# Editing a minibinder against the 3-isopropylmalate dehydratase small subunit

Target, the 3-isopropylmalate dehydratase small subunit: MKGTAWKFGNDIDTDIIVPGRYLIYTDEERLSQHCMEGLDPEFNEKCKKGDFIVAGTNFGCGSSREHAPIALKGVGVSAVIAESFARIFYRNATNVGVPLLEAPGISKIVEDGEEITVDMENATITNENGESIEFKKLPPFMLEILEQGGLIEYLKNKR

Starting binder: LFFFFRKLLENLLEDPTEEEFEEHLDELIEGAEYFSKLDPSDFSEEEAEDYDDMDDSFLEVIQRMMEIFR

The two are predicted to dock like this:
Amino acid sequence: MKGTAWKFGNDIDTDIIVPGRYLIYTDEERLSQHCMEGLDPEFNEKCKKGDFIVAGTNFGCGSSREHAPIALKGVGVSAVIAESFARIFYRNATNVGVPLLEAPGISKIVEDGEEITVDMENATITNENGESIEFKKLPPFMLEILEQGGLIEYLKNKR
Amino acid sequence: LFFFFRKLLENLLEDPTEEEFEEHLDELIEGAEYFSKLDPSDFSEEEAEDYDDMDDSFLEVIQRMMEIFR
């Protein structure tokens, strides 16, 4: 996978991802229109389908409902890559099918606006200079869940 | 609500068959949807531990289901 990296800092909480005033919405289209609005008002307009979020530690902290991952899915990011994630956010992103890649040291090799290559099979991320870093490999059953569009969609497909 | 779902997960892990998973798919879907709507800012320490335990059990059930349905 290839896409532009949108680089952010540490402790990106769910209120930064989707401001609380928009939590009355539950659909991808409306939530995605406000994704990251409090931190980068241009993100929603400039982010292309297939781009990546690159962040520091504790991405998705705070009050962790389904709204933040739904917004991220709606903007069309291929994955969020971070130094670490909050556990409940990780579960909610899995439920709706947003891949979360834990890559310690990612902030040192990726610059904002850089094109990166993500290899899910080999669990590597490569910058424009050919430098690579590993991320925590996802188990095969987790890859299947994400391919089906998340845990909830996976279960519905088994009916 | 955790009590009912916990019993479902325990039963599925005790006797994991294709028939048993198919019979309870609607309940598993409802459980997954319930978890996605919880607000952890309201959790006590006990509720947070219960959430973690339930989350671990749920993923184990899903992994077993995938192994059986392959």

All structures and binding changes here are computed predictions, not experimental observations.

## 1. F43V + Y51R

After F43V + Y51R, the binder is predicted to bind more loosely. In the starting design, loop residue F43 and helix 3 residue Y51 both rest against the target's I88. The variant has no reliable pose, but shrinking one aromatic side chain and putting a charge in place of the other plausibly uncovers that hydrophobic spot. The starting design remains the incumbent.

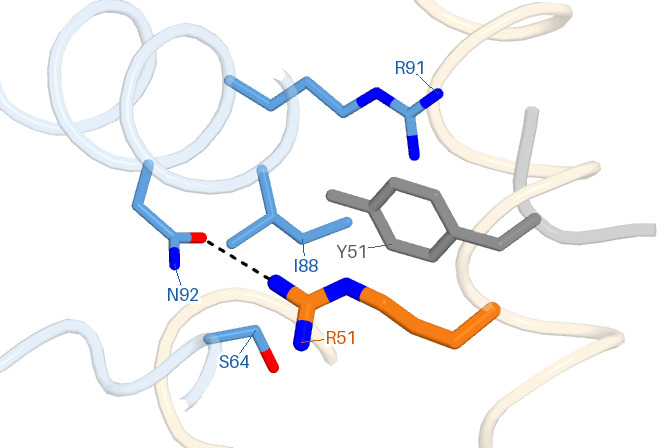
Y51R near target I88 and R91, with the old side chain gray, the new one orange and target residues blue. Dashes in these pictures mark polar contacts in a single prediction; the description keeps to bonds found in a majority of the models.

## 2. E22Q + M66V

With E22Q + M66V, the binder is expected to bind better. On helix 2, E22 has no steady partner, whereas Q22 hydrogen-bonds to the backbone of target K158, something an amide can do as a donor. On helix 3, V66 keeps methionine's packing against target F141, I145 and Y154 but drops E144. A compact hydrophobic residue may suit this patch, though either edit could explain the gain. Both enter the incumbent.

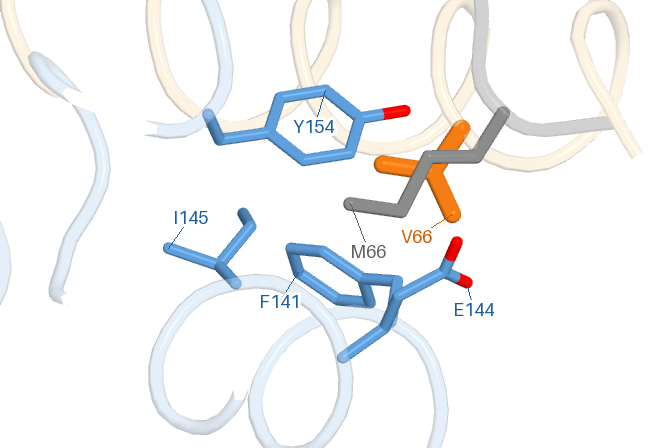
M66V beside target F141, E144, I145 and Y154.

## 3. I29S + S41G

I29S + S41G appears highly detrimental to predicted binding. The binder's I29, on helix 2, lies against target L155, K156 and R159, while loop residue S41 only grazes target S63. No dependable pose emerges. Losing isoleucine's nonpolar bulk is the likelier cause, although glycine could also loosen the loop.

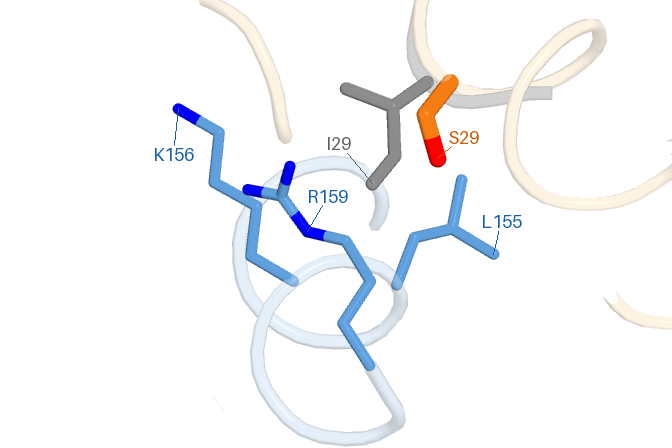
I29S laid onto the incumbent's pose, near target L155, K156 and R159.

## 4. L59I + V66I

Engineered into the incumbent, L59I + V66I greatly loosens modelled binding. Both helix 3 positions keep their target partners: R91 and F141 for position 59, and F141, I145 and Y154 for position 66. The binder's I62 trades target I145 for L155, but the contacts do not explain so large a drop.

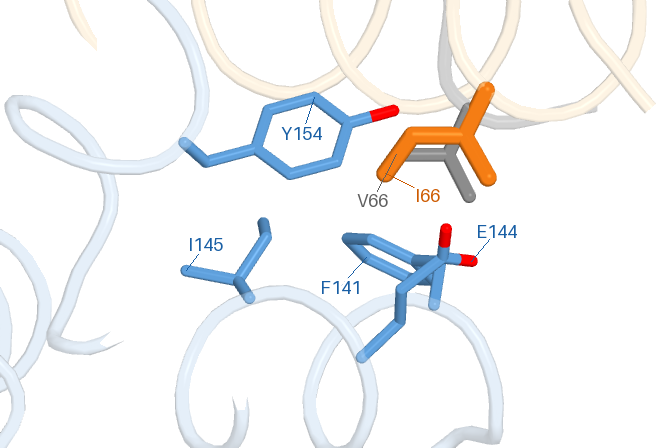
V66I among target F141, E144, I145 and Y154.

## 5. D26N + S36D

After D26N + S36D, predicted binding is much weaker, with no trustworthy pose. On the incumbent's helix 2, D26 forms a salt bridge with target R159, and S36 hydrogen-bonds to target E66. One edit removes a complementary charge and the other puts an acid beside an acid, so either could be responsible.

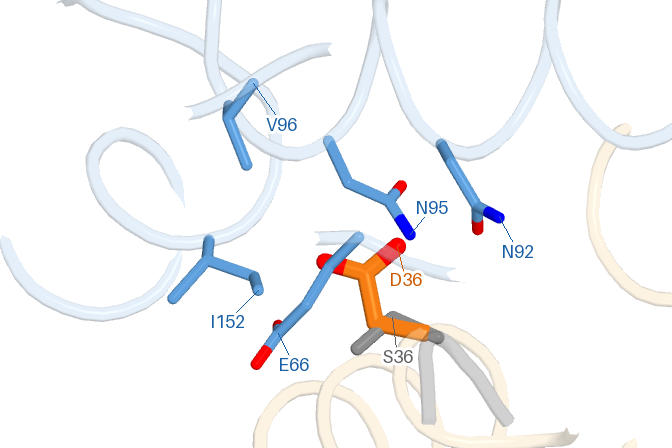
S36D laid onto the incumbent's pose, near target E66, N92 and N95.

## 6. Q22R + V66S

If Q22R + V66S is made, the binder should bind about equally well in the model. R22 preserves the hydrogen bond to the backbone of target K158. S66 only brushes target F141 and Y154, where valine packed against them and I145. Either that packing is dispensable or arginine offsets its loss. Neither edit is kept.

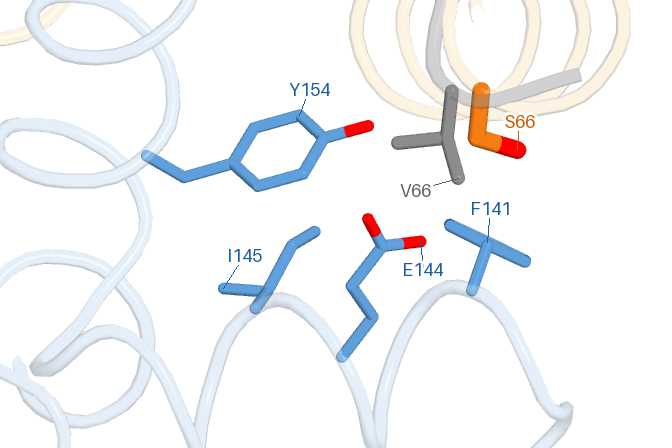
V66S facing target F141, I145 and Y154.

## 7. L25D + M65Y

L25D + M65Y looks very damaging to computed binding. On helix 2, L25 lies along target K158 and R159, but D25 touches only R159. On helix 3, Y65 adds target K158 to methionine's partners, Y154 and L155. The binder also loses the hydrogen bonds from Q22 to target K158 and from the S36 side chain to target E66. Aspartate may be a poor substitute for leucine against those long basic side chains, or tyrosine may crowd the site.

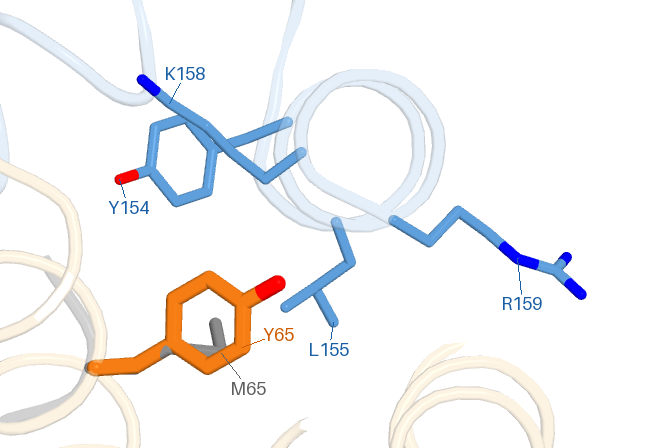
M65Y beside target Y154, L155, K158 and R159.

## 8. D52E + F69L

Introduced into the incumbent, D52E + F69L roughly preserves predicted binding. On helix 3, E52 retains the packing and backbone hydrogen bond with target R87 but loses the salt bridge. L69 rests on target K158, as phenylalanine does. Neither that salt bridge nor the ring seems essential, and the incumbent stands.

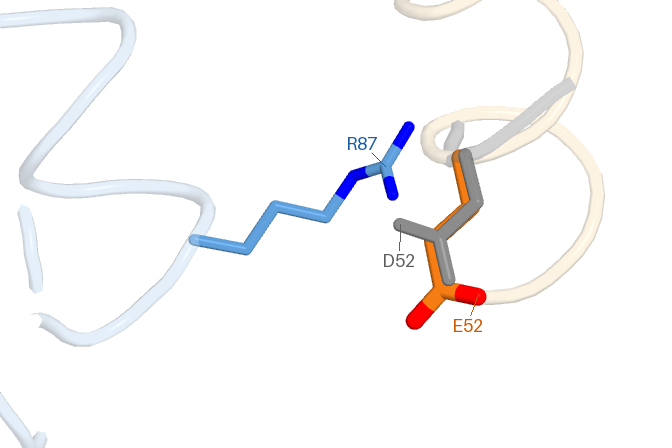
D52E next to target R87.

## 9. S36A + Q63E

After S36A + Q63E, modelled binding stays about as before. A36 gives up serine's side-chain hydrogen bond to target E66, but packs against it and keeps the backbone-to-backbone bond. On helix 3, E63 contacts target F141 just as glutamine does. The serine hydroxyl therefore looks optional. Neither edit carries forward.

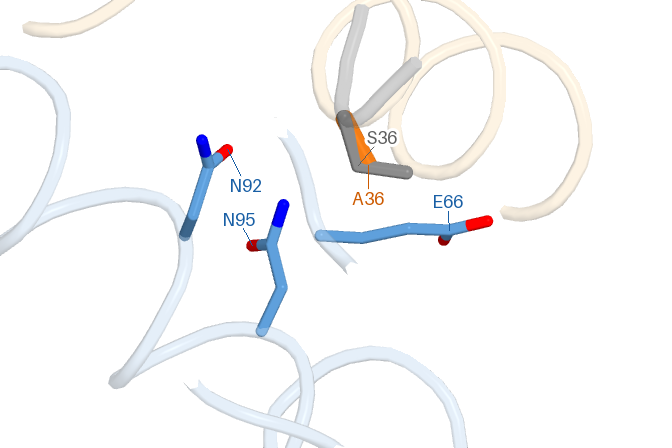
S36A near target E66, N92 and N95.

## 10. P40V + Y51N

With P40V + Y51N, the binder is predicted to bind far worse. The incumbent's loop residue P40 sits against target S63, S64 and I88, and Y51 also covers I88. The model cannot place the variant with confidence. This is another setback involving Y51, suggesting that its ring matters, though losing proline's rigidity could contribute.

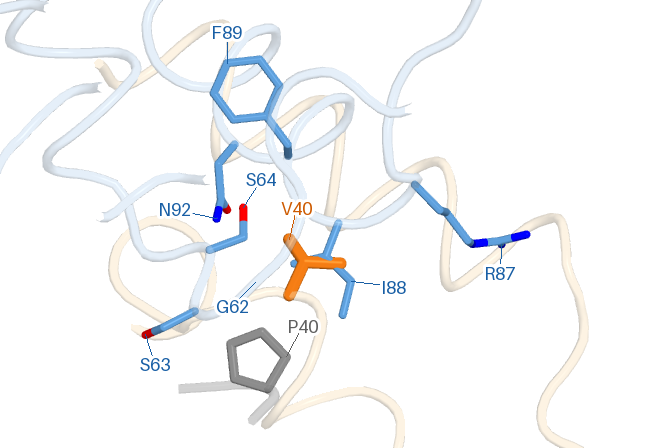
P40V laid onto the incumbent's pose, near target S63, S64 and I88.

## 11. Q22W + R70Y

Q22W + R70Y appears strongly unfavorable for predicted binding, and the pose becomes uncertain. The edits remove Q22, which bonds to the backbone of target K158, and the terminal R70, which forms a salt bridge with target E144. Losing that charge pair or accommodating a bulky tryptophan could each be costly.

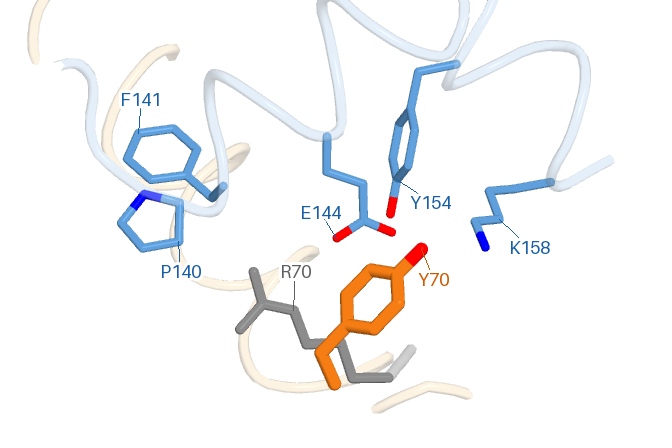
R70Y laid onto the incumbent's pose, near target F141, E144 and Y154.

## 12. D39E + F69L

Built into the incumbent, D39E + F69L leaves computed binding about level. Loop residue D39 hydrogen-bonds to target S63 and forms a salt bridge with R65. The longer E39 instead packs on S63 and bonds to the S64 backbone. L69 keeps its packing on target K158 and adds a backbone hydrogen bond. The binder's S36 shifts its bonding from target E66 to S64, so this region seems to allow alternative arrangements. The incumbent is unchanged.

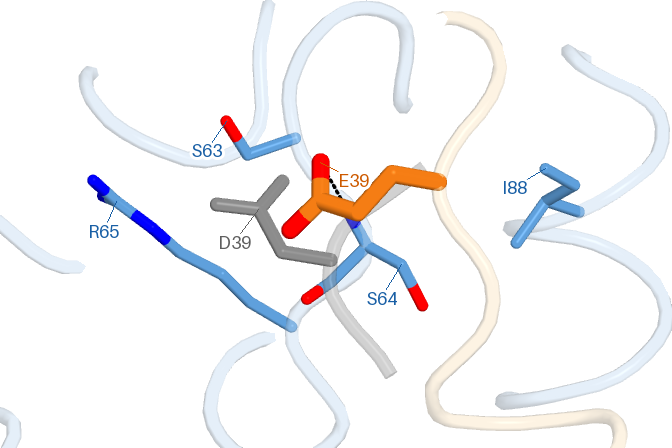
D39E beside target S63, S64 and R65.

## 13. Q22E + S41E

After Q22E + S41E, the binder is expected to bind much as before. E22 loses the bond to target K158, and E41 loses serine's faint contact with target S63, with neither finding a steady partner. This hints that M66V mattered more than E22Q in variant 2, although S41E clouds the comparison. The incumbent keeps Q22 and S41.

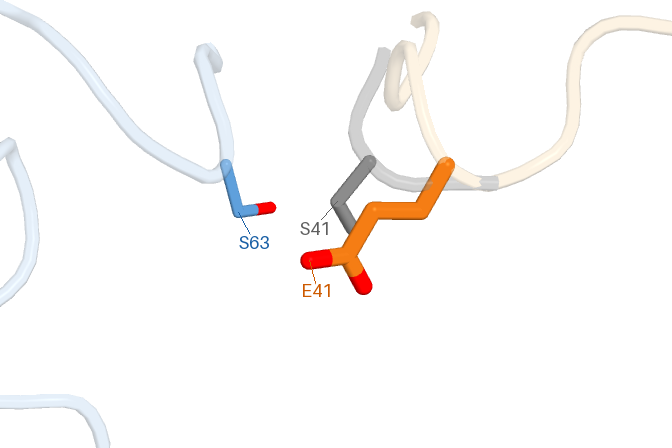
S41E near target S63.

## 14. P40S + S41N

If P40S + S41N is made, predicted binding is about the same. S40 exchanges proline's packing on target S63, S64 and I88 for a backbone hydrogen bond to S64, and the binder's L38 gains one too. N41 merely skims target G62 and S63. Proline seems replaceable, which points further toward Y51N as the problem in variant 10. Neither edit is adopted.

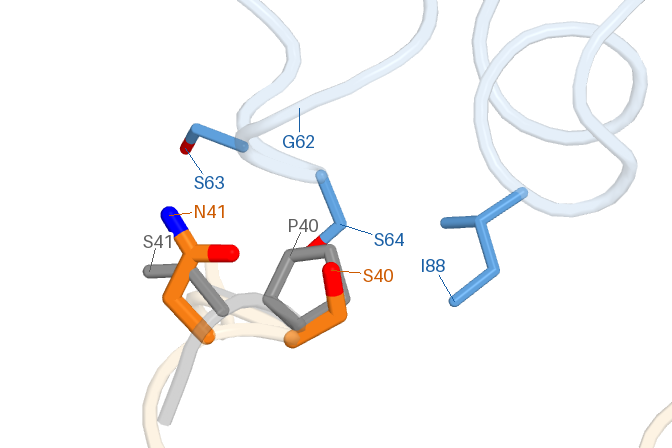
P40S + S41N alongside target G62, S63, S64 and I88.

## 15. D52Y + L59W

D52Y + L59W appears beneficial to modelled binding. Y52 still packs against target R87, without aspartate's salt bridge or backbone hydrogen bond. Where L59 touches target R91 and F141, W59 reaches R91, T94 and M142. Aromatic faces suit arginine and methionine side chains, and broader coverage may outweigh the lost bonds, including the salt bridge from binder E33 to target K156. Both edits join the incumbent, with the credit unassigned.

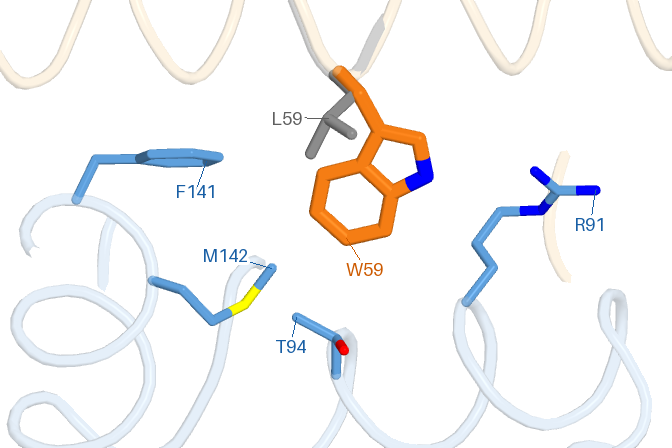
L59W among target R91, T94, F141 and M142.

## 16. A32I + P40V

Added to the incumbent, A32I + P40V tightens predicted binding. On helix 2, A32 hardly reaches target N95, L151 and I152, whereas I32 packs against L151 and I152, plausibly filling a hydrophobic gap. V40 trades proline's contact with target I88 for packing and a backbone hydrogen bond at S64. The binder's S36 also regains its backbone bond to target E66. P40V is evidently tolerated here, with Y51 intact, though its own contribution is unknown. Both edits are kept.

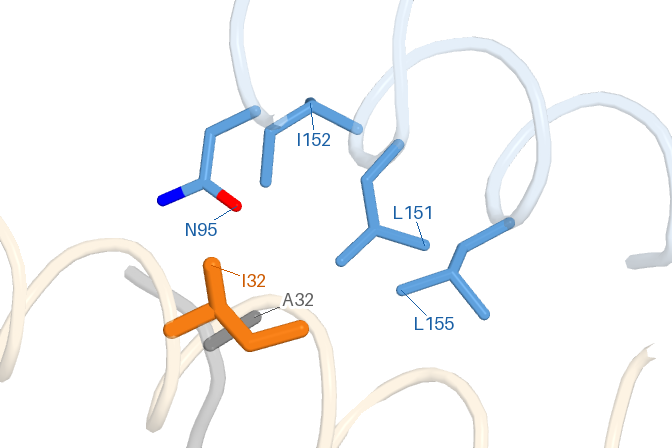
A32I near target N95, L151, I152 and L155.

## The final design

Variant 16 is the best overall, carrying E22Q + A32I + P40V + D52Y + L59W + M66V. It has a confidently modelled interface and is predicted to bind far better than the start.

Final binder: LFFFFRKLLENLLEDPTEEEFQEHLDELIEGIEYFSKLDVSDFSEEEAEDYYDMDDSFWEVIQRMVEIFR

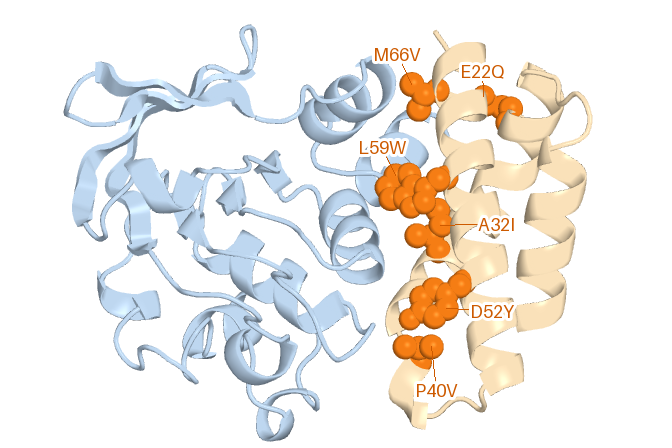
The final complex, with the target pale blue, the binder pale orange and side chains that differ from the start as orange spheres.

## What this target wants

The predictions favor hydrophobic coverage of the target's helices, though every edit was tested in a pair. Binder L25, I29 and I32 supply aliphatic packing along target L151, I152, L155, K158 and R159. Binder F58, W59, I62, M65 and V66 cover the adjoining surface around target R91, F141, M142, L151 and Y154, with a large aromatic favored at 59 and a compact residue at 66. Binder Y51 and Y52 present rings to target I88 and R87.

The favored design also matches charges: binder D26 with target R159, D55 and D56 with R87, K37 with E66, and R70 with E144. Binder position 36 suits a small neutral residue, while 39, 40, 41, 63 and 69 tolerate some variation.

The predictions argue against polar replacements at binder 25, 29 or 51, an acid at 36, and removing the charges at 26 or 70. Tryptophan at 22 and tyrosine at 65 are also suspect, and even the conservative-looking L59I + V66I fares poorly in the model.